# Substitutions in a nanobody against a DUF5655 domain-containing protein

The target, a DUF5655 domain-containing protein or one domain of it: MGTVPGEQFFVEAEAREIYRALARRVFAFGGGIEAHVSKSQVAFRAGRAFAFAWRPGMYVNSDVPVVASFALGRELSSQRIKEVAHTSTKQWMHHVELRAVADVDDELIRWIEEAYRRITER

The starting nanobody (VHH): QVQLVESGGGLVQPGGSLRLSCAASGFTFSHYNMYWVRQPPGKGLEWVSGIMAPIFAPIYADSVEGRFTIIRDNDKKMVYLQMTSLKTEDTAVYYCAKGLKDDFDRTFDYEGQGTQVTVSS

The two are predicted to dock like this:
Amino acid sequence: MGTVPGEQFFVEAEAREIYRALARRVFAFGGGIEAHVSKSQVAFRAGRAFAFAWRPGMYVNSDVPVVASFALGRELSSQRIKEVAHTSTKQWMHHVELRAVADVDDELIRWIEEAYRRITER
Amino acid sequence: QVQLVESGGGLVQPGGSLRLSCAASGFTFSHYNMYWVRQPPGKGLEWVSGIMAPIFAPIYADSVEGRFTIIRDNDKKMVYLQMTSLKTEDTAVYYCAKGLKDDFDRTFDYEGQGTQVTVSS
Repeated sequence: MGTVPGEQFFVEAEAREIYRALARRVFAFGGGIEAHVSKSQVAFRAGRAFAFAWRPGMYVNSDVPVVASFALGRELSSQRIKEVAHTSTKQWMHHVELRAVADVDDELIRWIEEAYRRITER
Repeated sequence: QVQLVESGGGLVQPGGSLRLSCAASGFTFSHYNMYWVRQPPGKGLEWVSGIMAPIFAPIYADSVEGRFTIIRDNDKKMVYLQMTSLKTEDTAVYYCAKGLKDDFDRTFDYEGQGTQVTVSS
């Protein structure tokens, strides 16, 4: 119905609908979550960023509408994880491709909620 | 003052491997994209690979994807380029480069002195 914070980053209709589905679930984790839009991504923040939404087509030849990225204190072993970047001793940044609204499911949301709790509870 | 110091270049045969290193200082390292760019003999600069902030997604030029791996260590403020299956066309001076904040167009404002990679039989 109304606009979802950060959706302006995604100009293509398909990507925007995927983003809306993702963001609505993320905002439901708690109050004080913001979507911070920049040239290259949307950052979900609760004081600090815990998850991101972006488009690889900005960087490379790719038709993936949305990538969700989130940092955990552990490495996930799911086949859904497109890529993991271990950038410090305590941080694994995971990248998950989203090609349809249905890809925004309870499993993904639980992973992102873990990232949220990692920065808000610890 | 931004400083980028590359090392690890050398002479290697085709099919060989090298690991380039870049030590960074003088800026908030984790906030900026970091790139490797190269200049082959007699040619202009060619973008090779980048690792984007703050998502830290590695991105590669088509010519090196599958053979090169960019690695970023935010704790040590280091960027690496692990090169494998090297080809003679990979011969170049390789530069570590600091991207602009929040930039996706591969623009950079600082680079190091460069390190020579020569792939020759």

Numbering runs sequentially along each chain, without an antibody scheme. All structures and outcomes were computed, so the rankings reflect predicted interfaces rather than measured affinities.

The site spanned target strands bearing Phe52, Trp54, Glu83, Thr87 and His95, a helix bearing Met58 and Tyr59, and a loop including Ser38 to Ser40. Binder residues 54 to 58 lay against the strands, Asp102 hydrogen-bonded to the loop, and Met52, Ile59, Phe104 and Arg106 gathered around the target's Tyr59. Each mutant was made from and compared with the working design, initially the starting nanobody.

## Met52 to Leu, Phe56 to Gly and Phe104 to Pro

With these three substitutions, the mutant scored below the starting design. Binder Met52 had touched target Tyr59, Phe56 had rested on target Thr87, and Phe104 had met target Lys39, Met58 and Tyr59. The mutant could not be placed reliably, so its contacts were unknown and no single substitution could be blamed.

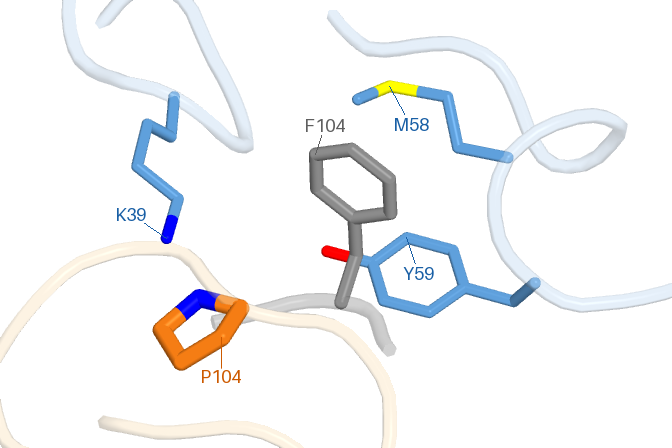
Phe104 to Pro, overlaid on the earlier pose, with the old side chain gray, the new one orange and target Lys39, Met58 and Tyr59 blue. Only one of the repeated predictions is pictured each time, with dashes for its possible hydrogen bonds; the text follows the consensus of the predictions, so the two can differ.

## Ile55 to Leu

Ile55 to Leu was expected to give a weaker binder. Isoleucine had lain against the aromatic rings of target Phe52 and Trp54. Leucine branches farther from the backbone and may have fitted them less well, although its placement was too uncertain to tell.

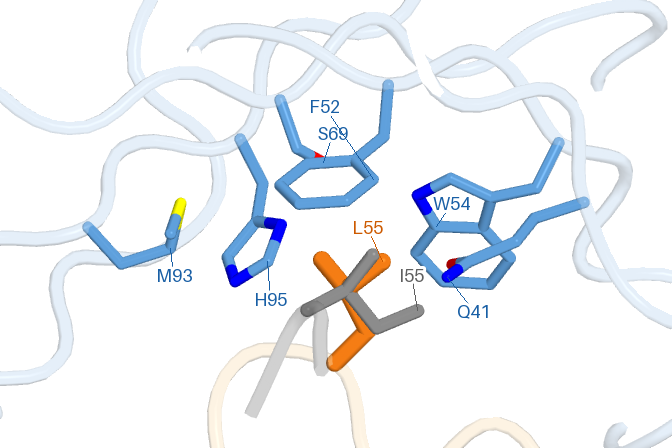
Ile55 to Leu near target Phe52, Trp54 and His95.

## Phe56 to Leu

Changing Phe56 to Leu also put the mutant below the working design. The flat ring that had covered target Thr87 gave way to a smaller, branched group, but no dependable binding geometry emerged to show the consequences.

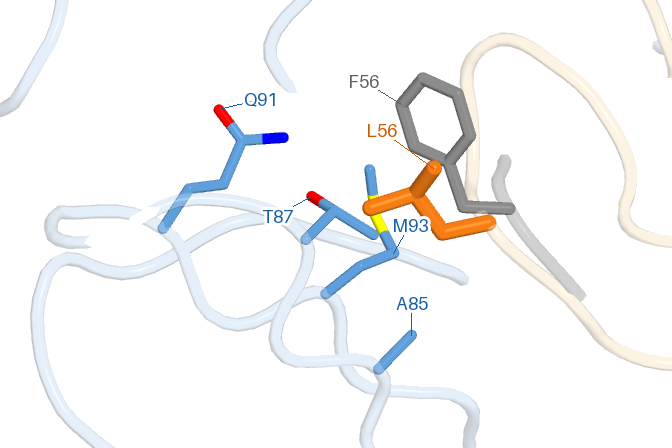
Phe56 to Leu, overlaid on the earlier pose, near target Ala85, Thr87 and Met93.

## Phe104 to Glu

The Phe104 to Glu mutant was predicted to be a weaker binder. Its contacts were unresolved. Despite the nearby target Lys39, a negative charge may have been costly against the largely nonpolar surfaces of target Met58 and Tyr59.

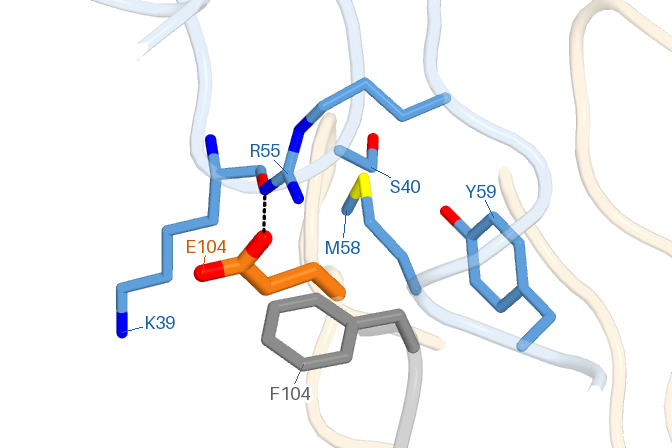
Phe104 to Glu beside target Lys39, Arg55, Met58 and Tyr59.

## Phe104 to Ile

Phe104 to Ile scored far above the working design and was carried forward. Isoleucine kept the contacts with target Lys39, Met58 and Tyr59 and added Ser40. A compact hydrophobic group probably suited the space between loop and helix better than a bulky aromatic ring.

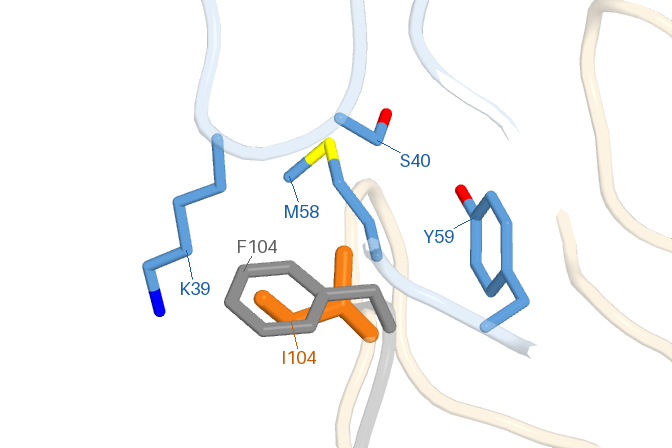
Phe104 to Ile among target Lys39, Ser40, Met58 and Tyr59.

## Met52 to Leu, Pro58 to Ser and Ile104 to Pro

This combination was expected to be a stronger binder and became the working design. Leu52 stayed against target Tyr59, while Pro104 kept isoleucine's contacts except target Ser40. Pro58 had simply rested against target Glu83, whereas serine, which has a hydroxyl and a backbone NH, hydrogen-bonded to it through both side chain and backbone. New backbone hydrogen bonds also joined binder Phe56 to target His95 and binder Asp103 to target Ser40.

No substitution could take the credit alone. Leu52 and Pro104 had also appeared in the first mutant, a reminder that a losing combination does not rule out its parts.

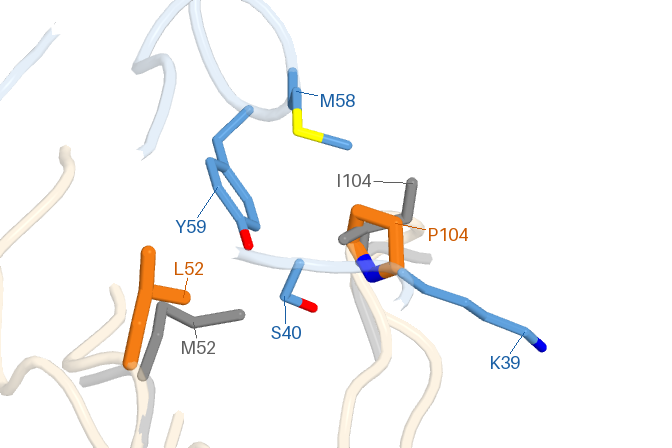
Ile104 to Pro and Met52 to Leu, with target Lys39, Ser40, Met58 and Tyr59.

## Arg106 to Tyr

Arg106 to Tyr scored far below the working design. Tyrosine, like arginine, hydrogen-bonded to the backbone of target Tyr59, and it also leaned on that residue. However, binder Asp103 lost its bond to target Ser40. These modest changes did not explain so large a drop.

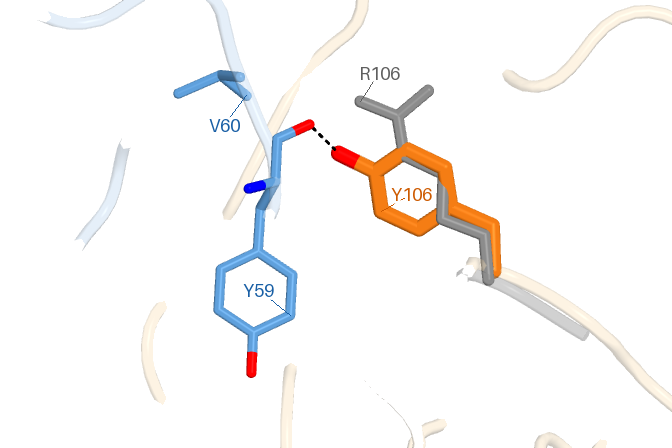
Arg106 to Tyr beside target Tyr59 and Val60.

## Ala53 to Leu

A much weaker binder was predicted for Ala53 to Leu. Both side chains only grazed target Gln41. Elsewhere, binder Phe56 gained contact with target Met93, but binder Asn74 lost its backbone bond to target Thr87, and Asp75 lost its hold on target Ser88 and the Thr89 backbone. The extra bulk may have displaced neighboring binder loops.

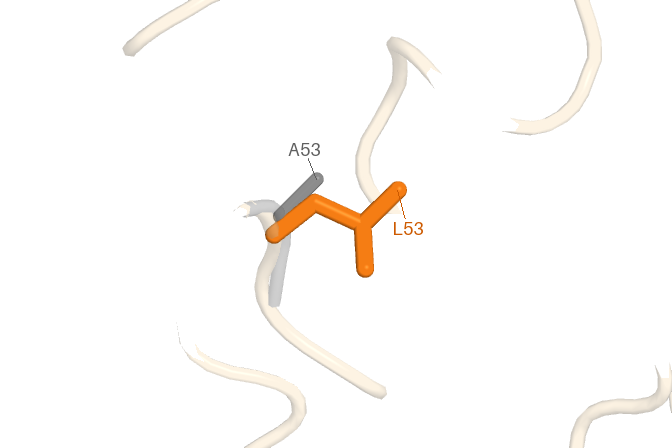
Ala53 to Leu, with no target residue close enough to be drawn.

## Leu52 to Trp, Asp103 to Arg and Pro104 to Leu

Together these substitutions fell far below the working design. Trp52 still touched target Tyr59, but Arg103 lost aspartate's backbone bond to target Ser40, and Leu104 traded target Lys39 for Ser40. Binder Asp102 no longer nestled against target Ser38, and Arg106 lost its bond to target Tyr59. The binder's long loop seemed disturbed, though the cause was not isolated.

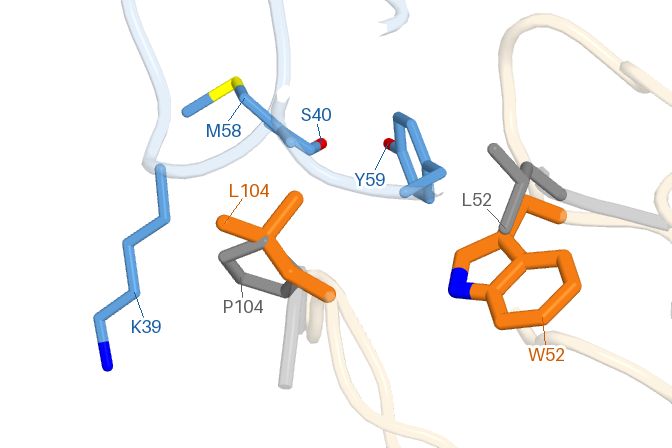
Pro104 to Leu and Leu52 to Trp near target Lys39, Ser40, Met58 and Tyr59.

## Ile55 to Gln, Ile59 to Phe and Pro104 to Thr

This mutant was expected to be a far weaker binder. All three positions kept their contacts, with Phe59 adding target Trp54 and Pro56, and Thr104 adding target Ser40. Yet the backbone bonds from binder Phe56 and Asp103 disappeared. Placing polar glutamine and threonine against hydrophobic surfaces may also have carried a cost.

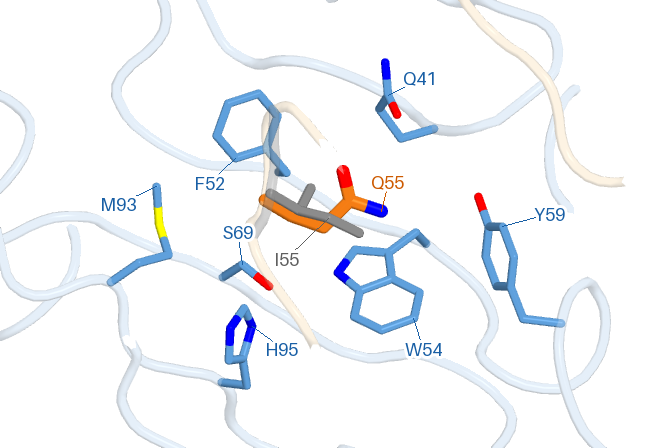
Ile55 to Gln near target Phe52, Trp54 and His95.

## Ser30 to Asp, Phe56 to Gly and Pro104 to Val

The three substitutions scored far below the working design. Position 30 had no lasting target contact before or after, and Val104 added target Ser40. Gly56 only skimmed the strands where phenylalanine had engaged target Thr87 and His95. The nanobody shifted, breaking contacts from its Pro54, Asn74 and Asp75 to target Gln41, Thr87 and Ser88, respectively. Removing the ring was a plausible but unproven contributor.

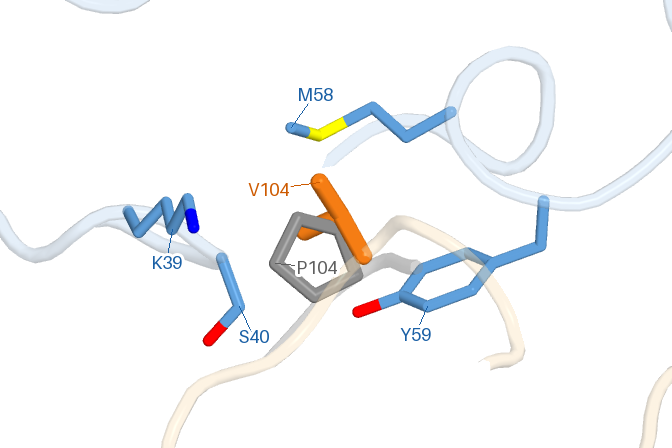
Pro104 to Val among target Lys39, Ser40, Met58 and Tyr59.

## Phe56 to Leu in the Ser58 background

On the updated working design, Phe56 to Leu was predicted to weaken binding greatly. Leucine retained the contact with target Thr87 and the backbone bond to His95, and also reached target Ala85 and Met93. However, binder Asn74 and Asp75 lost their hydrogen bonds to target Thr87 and Thr89, suggesting that phenylalanine helped keep this neighboring patch aligned.

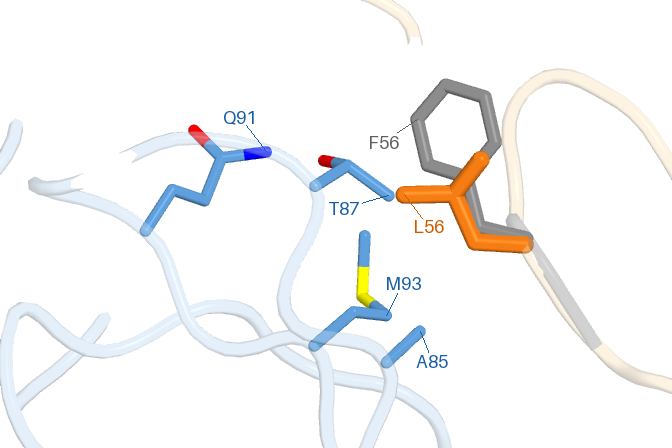
Phe56 to Leu beside target Ala85, Thr87, Gln91 and Met93.

## Ala57 to Leu, Pro104 to Leu and Arg106 to Val

This set landed far below the working design. Leu57 kept target Trp54 but exchanged His95 for Tyr59, Leu104 added target Ser40, and Val106 no longer engaged the target. Binder Phe56 gained target Met93 but lost its bond to His95, while binder Ser58 lost its bonds to target Glu83. The added packing apparently did not repay the missing hydrogen bonds.

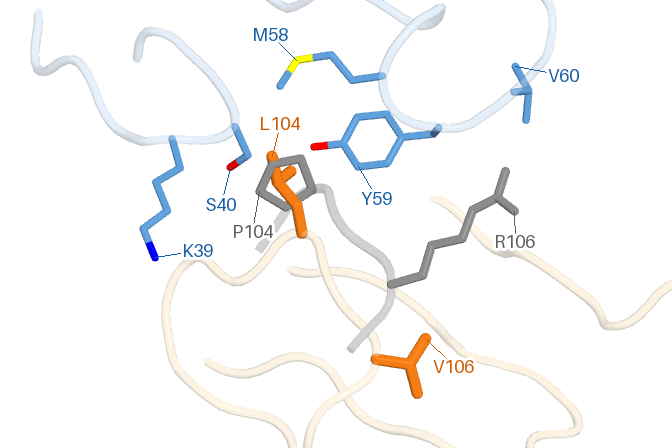
Pro104 to Leu and Arg106 to Val, with target Lys39, Ser40, Met58, Tyr59 and Val60.

## Arg106 to Ser

Arg106 to Ser was expected to yield a weaker binder. Serine merely brushed target Tyr59 and was probably too short to reproduce arginine's hydrogen bond to that backbone.

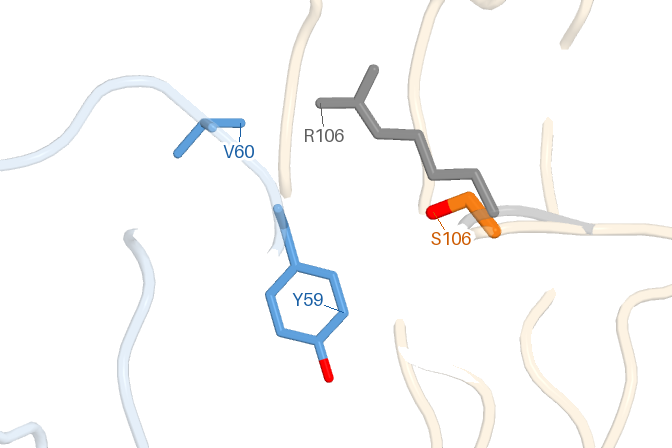
Arg106 to Ser near target Tyr59 and Val60.

## Ala57 to Asn

The Ala57 to Asn mutant scored below the working design. Alanine had fitted against target Trp54 and His95, whereas asparagine touched only Trp54, and binder Phe56 and Asp103 lost their backbone bonds. A larger side chain may have nudged the binder's backbone out of position.

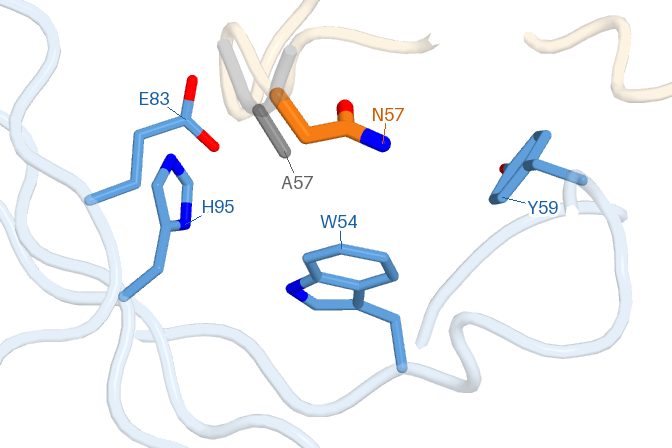
Ala57 to Asn among target Trp54, Tyr59, Glu83 and His95.

## Ala57 to His

Ala57 to His likewise gave a weaker predicted binder. Histidine kept target Trp54 and hydrogen-bonded to target Glu83, but gave up the His95 contact and the same backbone bonds as asparagine. Every larger residue tried here coincided with loss of the bond from binder Phe56 to target His95, suggesting limited room.

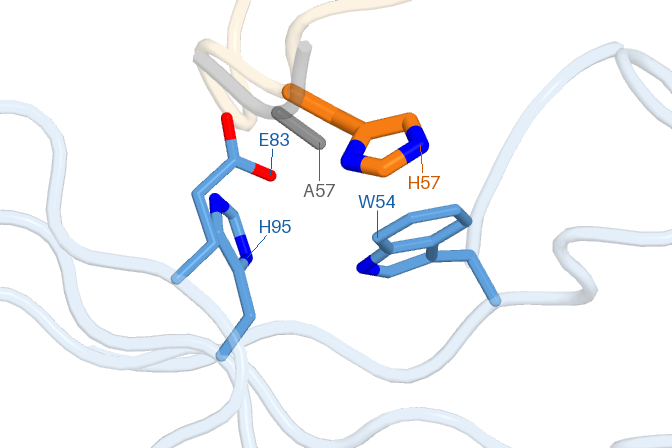
Ala57 to His beside target Trp54, Glu83 and His95.

## Arg106 to Thr

Changing Arg106 to Thr left the mutant below the working design. Threonine touched target Tyr59 without bonding to its backbone, and binder Asp103 lost its bond to target Ser40. Since tyrosine had kept the Tyr59 bond and still fared poorly, arginine's charge or flexible reach may also have mattered.

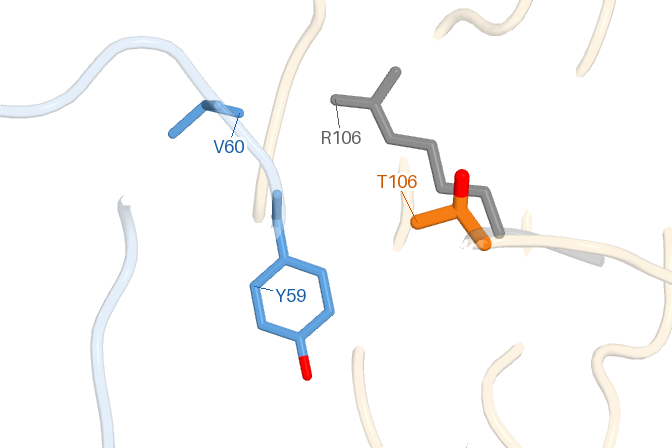
Arg106 to Thr next to target Tyr59 and Val60.

## The final design

The best design carried Met52 to Leu, Pro58 to Ser and Phe104 to Pro, the last by way of isoleucine. It scored far above the start, and its interface was predicted with confidence.

Its sequence: QVQLVESGGGLVQPGGSLRLSCAASGFTFSHYNMYWVRQPPGKGLEWVSGILAPIFASIYADSVEGRFTIIRDNDKKMVYLQMTSLKTEDTAVYYCAKGLKDDPDRTFDYEGQGTQVTVSS

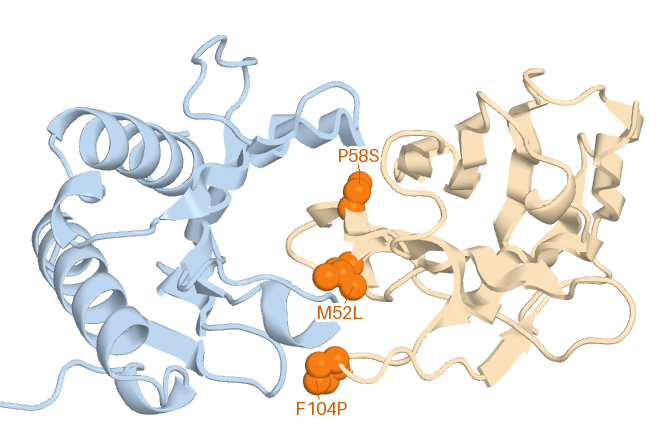
The final complex, with the target pale blue, the binder pale orange and side chains differing from the start as orange spheres.

## What this target wants from a binder

Along the target's strands, the predictions favored hydrophobic Ile55 against target Phe52 and Trp54, aromatic Phe56 over target Thr87, and small alanines at binder positions 53 and 57. Hydrogen bonds flanked this patch, from binder Asn74 and Asp75 to target Thr87 and Thr89, and from binder Ser58 to target Glu83.

At the target's loop and helix, they favored a compact nonpolar residue at binder position 104, either isoleucine or, alongside Leu52 and Ser58, proline. Binder Asp102 supplied hydrogen bonds to the loop, while hydrophobic Leu52 and Ile59 and the long, charged Arg106 surrounded target Tyr59.

The predictions argued against enlarging binder positions 53 or 57, shrinking Phe56, replacing Ile55 or Arg106, or putting a negative charge at 104. Extra contacts often accompanied a poorer outcome when existing hydrogen bonds were lost, even at some distance from the substitution.